# Nanobody variants against an LprI-domain protein

The site on the lysozyme inhibitor LprI N-terminal domain-containing protein from Rhodobacterales posed a problem of mixed chemistry. Its largely helical surface interleaves hydrophobic side chains with polar groups, so a binder has to bury the former while leaving the latter with water or a hydrogen-bond partner. All structures and binding effects described here were computed, and none was measured.

Target sequence: MGALFCVATGAYALPNTPSERLRAFADCAGRFSALEEHQRLFDGPLSAQTARQVQFLNDLIAAMLPDAQETGREVLSWRIDAKFAQAALLQQAVFGTDNRRANRAQVLATQYIQGCRSLLPGV

Starting nanobody (VHH): QLQLVESGGGLVQAGGSMRLSCAASGFSSFEAMGWHRQAPGKQRELVAKIAGGKPLYDDSVKGRFTISRDNTKNTVYLQMNSLKVEDTAVYYCAALRMGSFSWTDYWGQGTQVTVSS

Folding the sequences together gives this model.
Amino acid sequence: MGALFCVATGAYALPNTPSERLRAFADCAGRFSALEEHQRLFDGPLSAQTARQVQFLNDLIAAMLPDAQETGREVLSWRIDAKFAQAALLQQAVFGTDNRRANRAQVLATQYIQGCRSLLPGV
Amino acid sequence: QLQLVESGGGLVQAGGSMRLSCAASGFSSFEAMGWHRQAPGKQRELVAKIAGGKPLYDDSVKGRFTISRDNTKNTVYLQMNSLKVEDTAVYYCAALRMGSFSWTDYWGQGTQVTVSS
Repeated sequence: MGALFCVATGAYALPNTPSERLRAFADCAGRFSALEEHQRLFDGPLSAQTARQVQFLNDLIAAMLPDAQETGREVLSWRIDAKFAQAALLQQAVFGTDNRRANRAQVLATQYIQGCRSLLPGV
Repeated sequence: QLQLVESGGGLVQAGGSMRLSCAASGFSSFEAMGWHRQAPGKQRELVAKIAGGKPLYDDSVKGRFTISRDNTKNTVYLQMNSLKVEDTAVYYCAALRMGSFSWTDYWGQGTQVTVSS
């Protein structure tokens, strides 16, 4: 029950400030990048779909950067950190041999991706 | 209809061997497929899986059990050798399939494996 509450905080609306929105876009660009690379192992058409979502998020970030308080380097670091965090969850979910840890990773990986989905148009 | 169909369970003497099969119907691909087991009064536990083509085993069965996949079918096999009484359990086939934004878990109905002393 507590995990469901934590997921809900990211699913409903864009964050209020430009800096929070930029952080959310960078986080999700990183997580979708990890998902795309993972999907490439199993389903090429699915990975191509995810790559378009990564490009959409990167275009949003690029449009926001000229007026942002944050530097391009800071935003890139957020994207990279999120990519590595998501990749670790995806790896544990599929390749882990500890059933409890693999299930937790599967739930968390899904929750982050579903939360990020709310930032995309037409979803 | 997406289904996992198990076969091969039954009664065997300790030290013996048994082979389980699981066929996935209605699937074209999945990220992992394998076997879990549940002994009476215990939680379901992983036995073995193939994930990304790599066999992975629980420590309790390494060296005795072998998981394999028929590359021309969506079928996995569990060869169980040197069986022990503590291997007695219901064995469930399981598969993990990726969708656009989530995984789906599929489970077979289970097959009883009983190892007598």

Residues are numbered sequentially along each chain, not by an antibody scheme. Each mutant was built from and compared with the reference, the best design up to that point.

## 1. D105T

Asp105, in the binder's CDR3, only grazed target Gln106. Replacing it with threonine was predicted to impair binding. The mutant could not be placed reliably on the target, so no contacts were available to explain the loss.

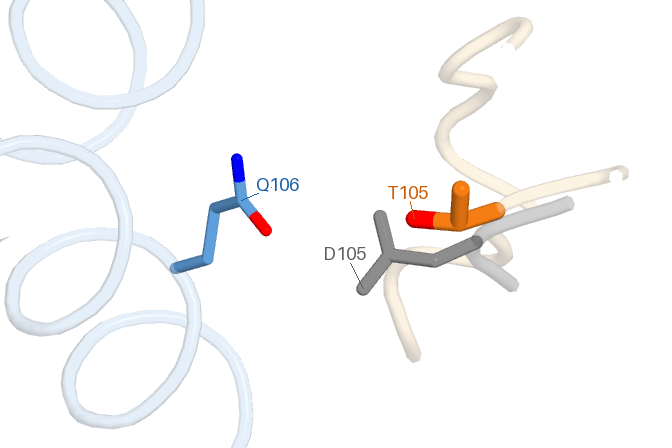
D105T beside target Gln106, with the old side chain in gray, the new one in orange and the target's residues in blue. Only one of the repeated predictions is pictured each time, with dashes for its possible hydrogen bonds; a bond that most other predictions lack is treated as absent in the text.

## 2. S100W

Ser100 of CDR3 lay at the edge of contact with target Leu35, Gln39, Leu46 and Gln49. Tryptophan brought a large predicted loss. No dependable binding geometry emerged, possibly because the rigid indole was too bulky for this space.

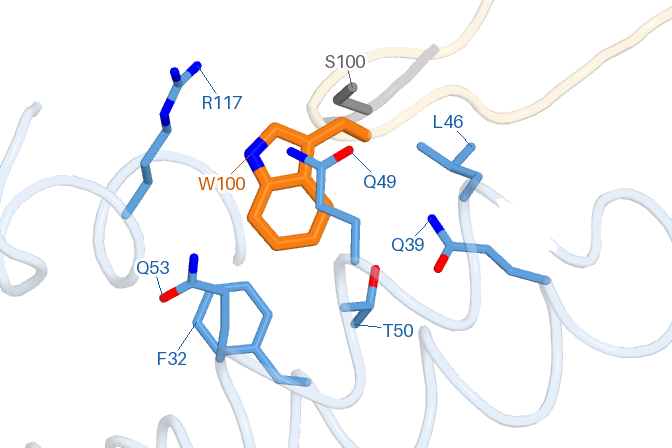
S100W among target residues including Gln39, Leu46, Gln49 and Thr50.

## 3. E31S/S100F

Glu31 of CDR1 hydrogen-bonded to target His38 and rested against His38, Phe42 and Val94, while binder Ser100 made only marginal contacts. Together, the mutations were predicted to destabilize the complex. The mutant's placement was uncertain. An aromatic ring at position 100 may again have fitted poorly, but its effect could not be separated from that of E31S.

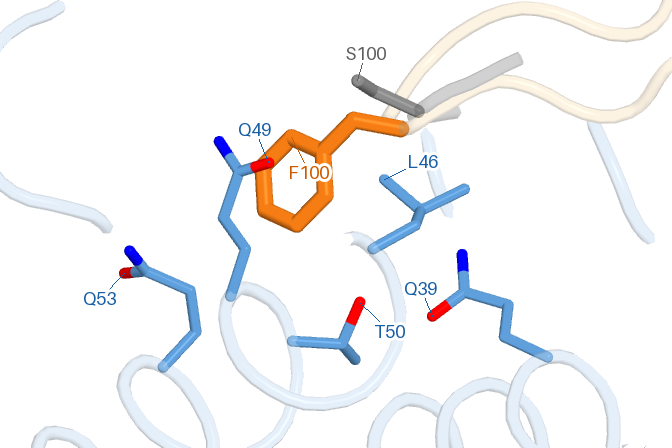
S100F with target Gln39, Leu46, Gln49, Thr50 and Gln53.

## 4. A32V/K49H

Ala32 of CDR1 brushed target Val94. Lys49 of CDR2 hydrogen-bonded to the backbone of target Val94 and Gly96 and lay against Phe95. The pair of mutations was predicted to impair binding severely, and no trustworthy arrangement of the chains resulted. Histidine may have fallen short of the lysine's backbone partners, although crowding by valine could also have contributed.

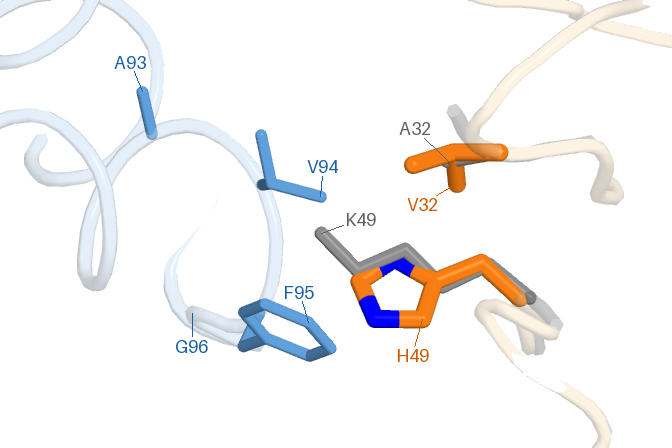
A32V/K49H, laid onto the reference's pose, near target Ala93, Val94, Phe95 and Gly96.

## 5. W103L/D105T

Trp103 of CDR3 covered target Leu90, Ala93, Val94, Gln106 and Ala109, and binder Asp105 just reached Gln106. This combination was predicted to stabilize the complex and became the reference.

Leu103 touched target Gln106 and formed backbone hydrogen bonds with Gln106 and Thr110, and Thr105 also hydrogen-bonded to Gln106. Elsewhere, binder Leu96 and Phe101 gained contacts with target Gln106 and Leu120, respectively, while Glu31 lost its hydrogen bond to target His38. Since D105T alone had been unfavorable, the gain depended on W103L, by itself or in cooperation with threonine. The smaller leucine may have let the loop settle within hydrogen-bonding distance of the helix.

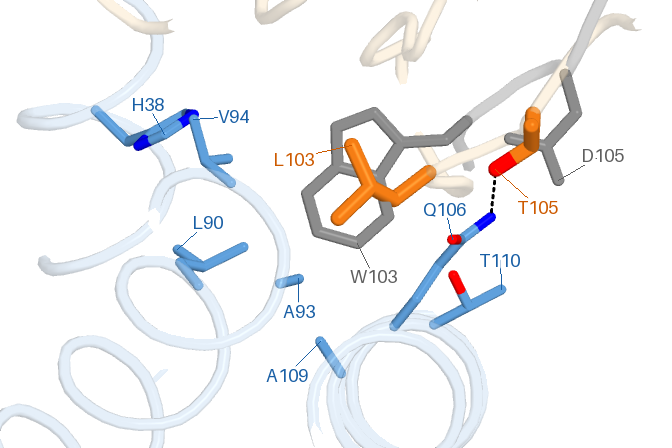
W103L/D105T with target residues including Leu90, Val94, Gln106, Ala109 and Thr110.

## 6. E31A

Binder Glu31 still leaned on target His38, Phe42 and Val94, now without a hydrogen bond. Trimming it to alanine gave a predicted gain, and the mutation was kept. Ala31 retained the Phe42 and Val94 contacts, and binder Leu103 picked up target Leu90 and Ala109. Removing an unpaired carboxylate from hydrophobic surroundings probably lowered the cost of shedding water.

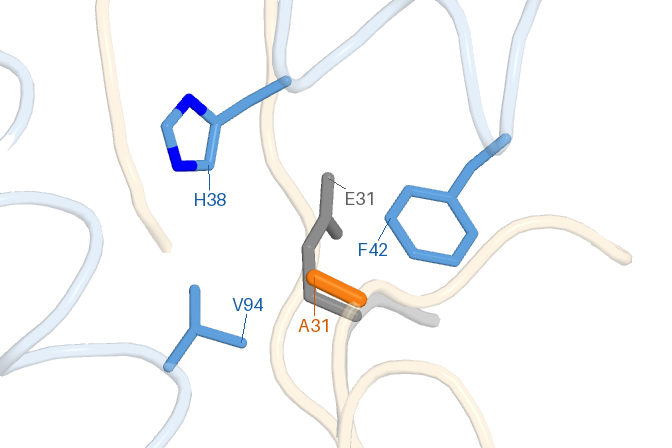
E31A next to target His38, Phe42 and Val94.

## 7. S102W

Ser102 of CDR3 made glancing contact with target Thr110 and Gln114. Tryptophan here was predicted to destabilize the complex. The ring rested on Thr110, and framework Arg44 gained a backbone hydrogen bond with target Asn99, but binder Leu103 lost touch with target Ala109. Accommodating the indole may have disturbed the neighboring leucine more than the new contacts could repay.

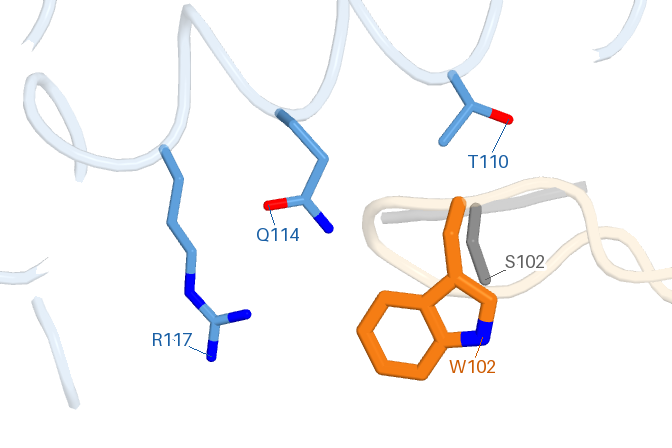
S102W beside target Thr110, Gln114 and Arg117.

## 8. K49T

Binder Lys49 bridged the backbone of target Val94 and Gly96 while lying along Phe95. The predicted loss with threonine was large, and the binding mode was left unresolved. This single mutation showed that the lysine mattered in its own right, presumably because a short, neutral side chain cannot replace an ammonium group extended toward backbone carbonyls.

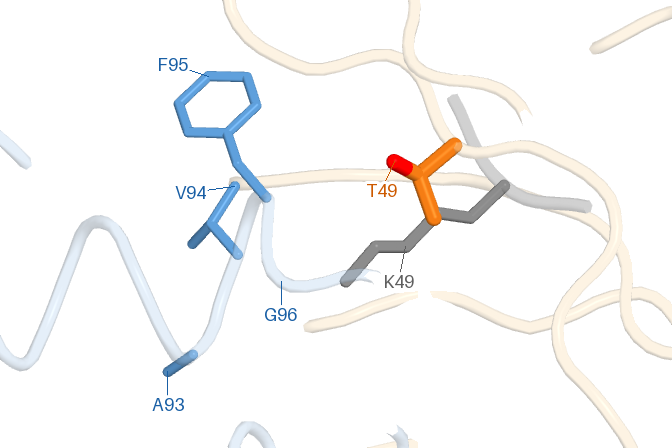
K49T facing target Ala93, Val94, Phe95 and Gly96.

## 9. S100M

In the reference, binder Ser100 skirted target Leu35, Gln39, Leu46, Gln49 and Ile113. Methionine was predicted to improve binding and was carried forward. It settled against Gln49, and binder Met98 gained a backbone hydrogen bond with Gln39. A flexible aliphatic chain plausibly filled space that suited rigid rings poorly, though the aromatic mutants had been made in an earlier background.

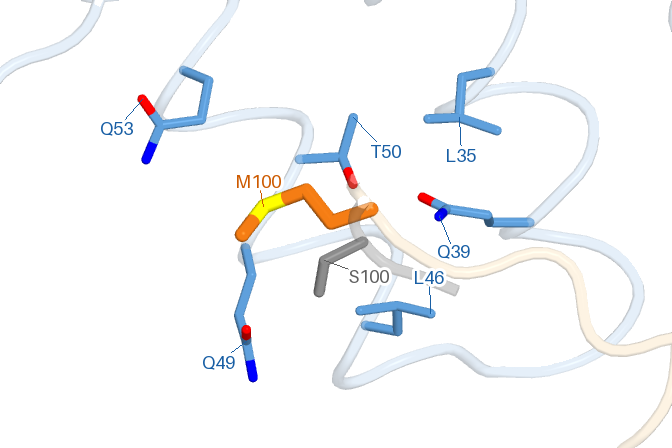
S100M among target residues including Leu35, Gln39, Leu46 and Gln49.

## 10. K49W

Tryptophan replaced binder Lys49, the partner of target Phe95 and of the Val94 and Gly96 backbone. The mutation was predicted to destabilize the complex greatly. The nanobody had no well-defined position on the target, which suggested that added hydrophobic area could not substitute for the lysine's hydrogen bonds.

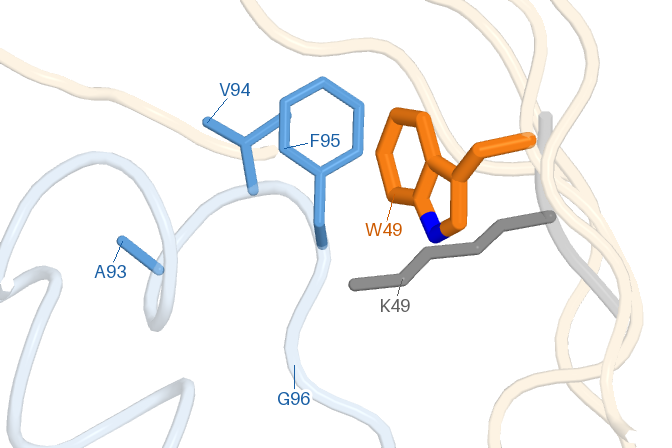
K49W near target Ala93, Val94, Phe95 and Gly96.

## 11. T105H

Binder Thr105 hydrogen-bonded to target Gln106. Exchanging it for histidine led to a predicted loss. His105 still bonded to Gln106, but binder Leu96 no longer touched that residue. The larger ring may have satisfied the glutamine in a geometry that spoiled the packing around it.

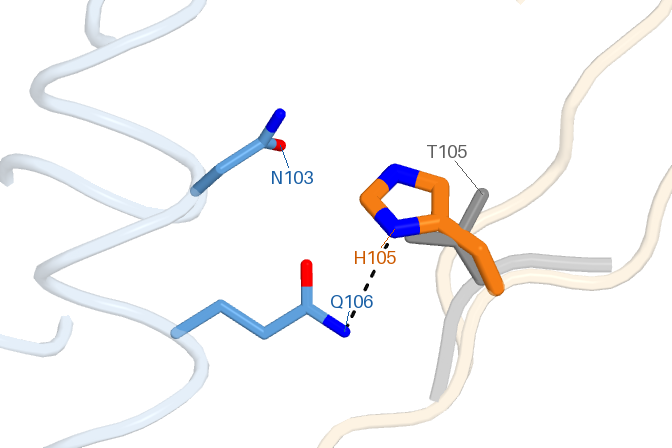
T105H with target Asn103 and Gln106.

## 12. M98N

Met98 of CDR3 nestled against target Leu35, His38 and Gln39, with a backbone hydrogen bond to Gln39. Asparagine was predicted to impair binding. It traded those contacts for a hydrogen bond to His38, and binder Leu103 lost target Leu90 and Ala109. The short amide apparently could not make up for methionine's nonpolar packing, which may also have steadied the rest of the loop.

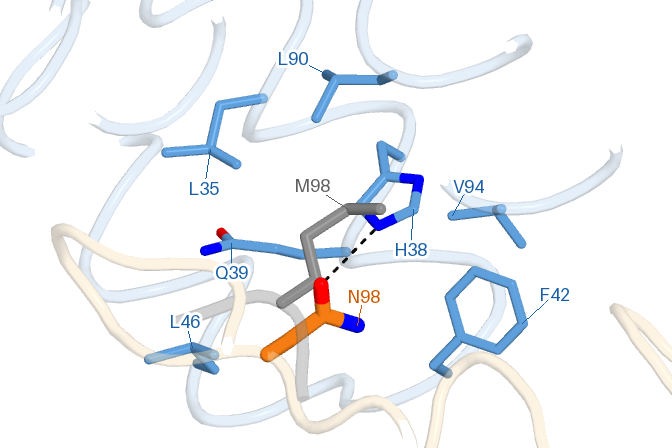
M98N among target residues including Leu35, His38, Gln39 and Phe42.

## 13. K49Y

Binder Lys49, which held the backbone on either side of target Phe95 and touched that residue, was changed to tyrosine. A large predicted loss followed, with no credible model of the complex. Tyrosine can donate a hydrogen bond, but it likely lacked the charge and flexibility that suited lysine to this stretch of backbone.

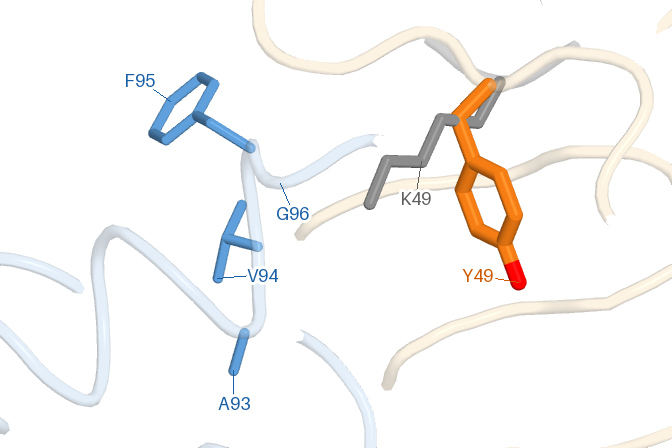
K49Y, laid onto the reference's pose, beside target Ala93, Val94, Phe95 and Gly96.

## 14. S29T

Ser29 of CDR1 sat against target Asp43. Threonine left predicted binding essentially unchanged and was not adopted. Thr29 contacted target Phe42 instead, and binder Met100 reached target Leu46. These shifts seemed to amount to an even exchange.

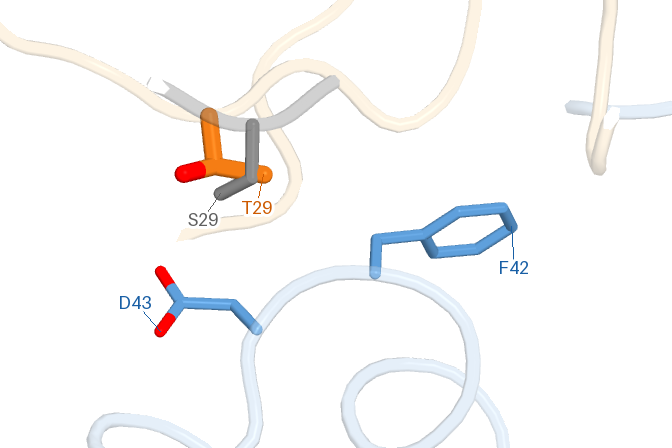
S29T next to target Phe42 and Asp43.

## 15. G52L

Gly52 of CDR2 scarcely reached target Phe42 and Phe95. Leucine was predicted to stabilize the complex, and this mutant became the reference. Leu52 fitted against target Leu41, Phe42, Val94 and Phe95. Binder Met98 also gained Phe42, while binder Ala31 gave up Val94. The new side chain probably buried a hydrophobic patch that glycine had left uncovered.

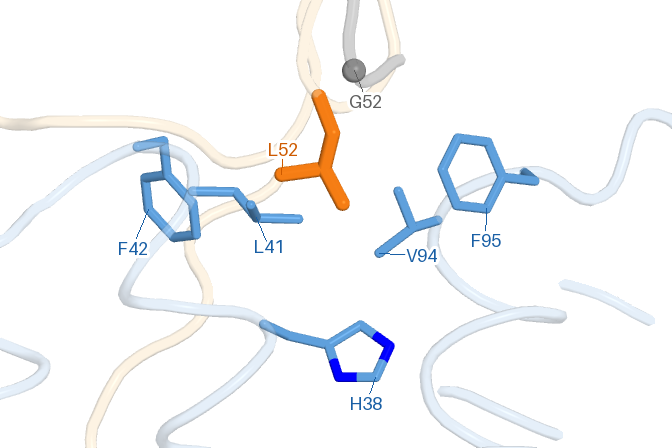
G52L with target His38, Leu41, Phe42, Val94 and Phe95.

## 16. M100L

Binder Met100 rested on target Gln49. Leucine produced neither a clear predicted gain nor a loss, so methionine stayed. Leu100 touched target Thr50 instead, suggesting that the space could accept either medium-sized aliphatic side chain.

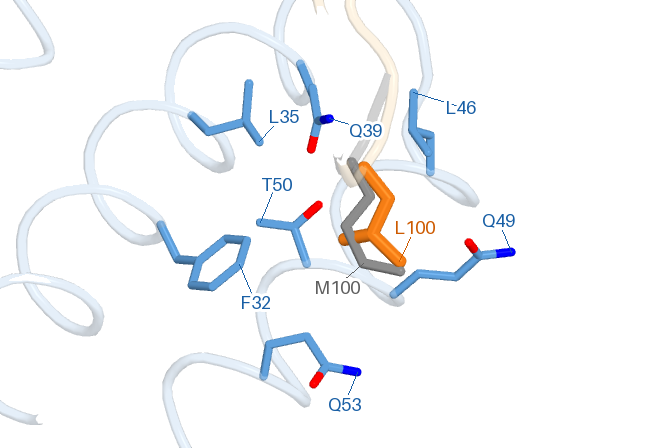
M100L among target residues including Leu35, Leu46, Gln49 and Thr50.

## The final design

The best design was mutant 15, which carried E31A/G52L/S100M/W103L/D105T. It showed a large predicted gain over the starting nanobody, and its interface was modelled with confidence.

Final sequence: QLQLVESGGGLVQAGGSMRLSCAASGFSSFAAMGWHRQAPGKQRELVAKIALGKPLYDDSVKGRFTISRDNTKNTVYLQMNSLKVEDTAVYYCAALRMGMFSLTTYWGQGTQVTVSS

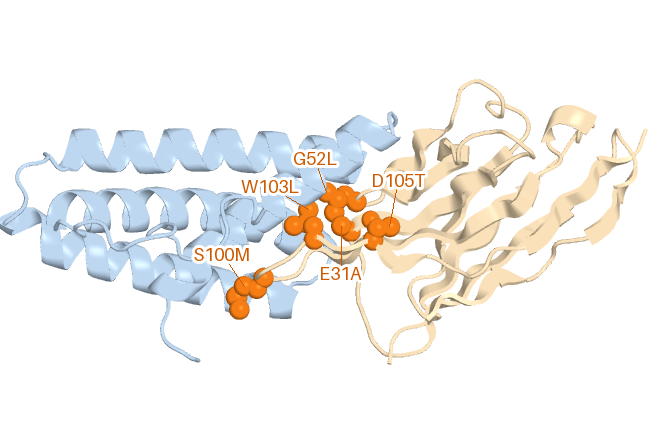
The whole final complex, with the target in pale blue, the binder in pale orange and the side chains that differ from the start as orange spheres.

## What this target wants from a binder

In CDR2, the predictions favored lysine at position 49, hydrogen-bonded to the backbone of target Val94 and Gly96. Nearby, they favored nonpolar cover for target Leu41, Phe42, Val94 and Phe95, with leucine at binder position 52 and a small, uncharged alanine at 31. Binder Ala51, Leu56 and Leu96 added to that cover but were never varied.

In CDR3, they favored methionine at 98 against target Leu35, His38, Gln39 and Phe42, methionine or leucine at 100, and Leu103 paired with Thr105 around target Gln106. Binder Phe101, also never varied, lay against target Phe32, Ile113, Arg117 and Leu120. Backbone hydrogen bonds tied this loop to target Gln39, Gln106, Thr110 and Gln114.

The predictions weighed most heavily against replacing binder Lys49 or putting tryptophan at 100. They also disfavored tryptophan at 102, histidine at 105, a short amide at 98, and Thr105 while Trp103 remained. Overall, they favored moderately sized aliphatic side chains that filled gaps while preserving hydrogen bonds, and no mutant that introduced an aromatic ring gave a predicted gain.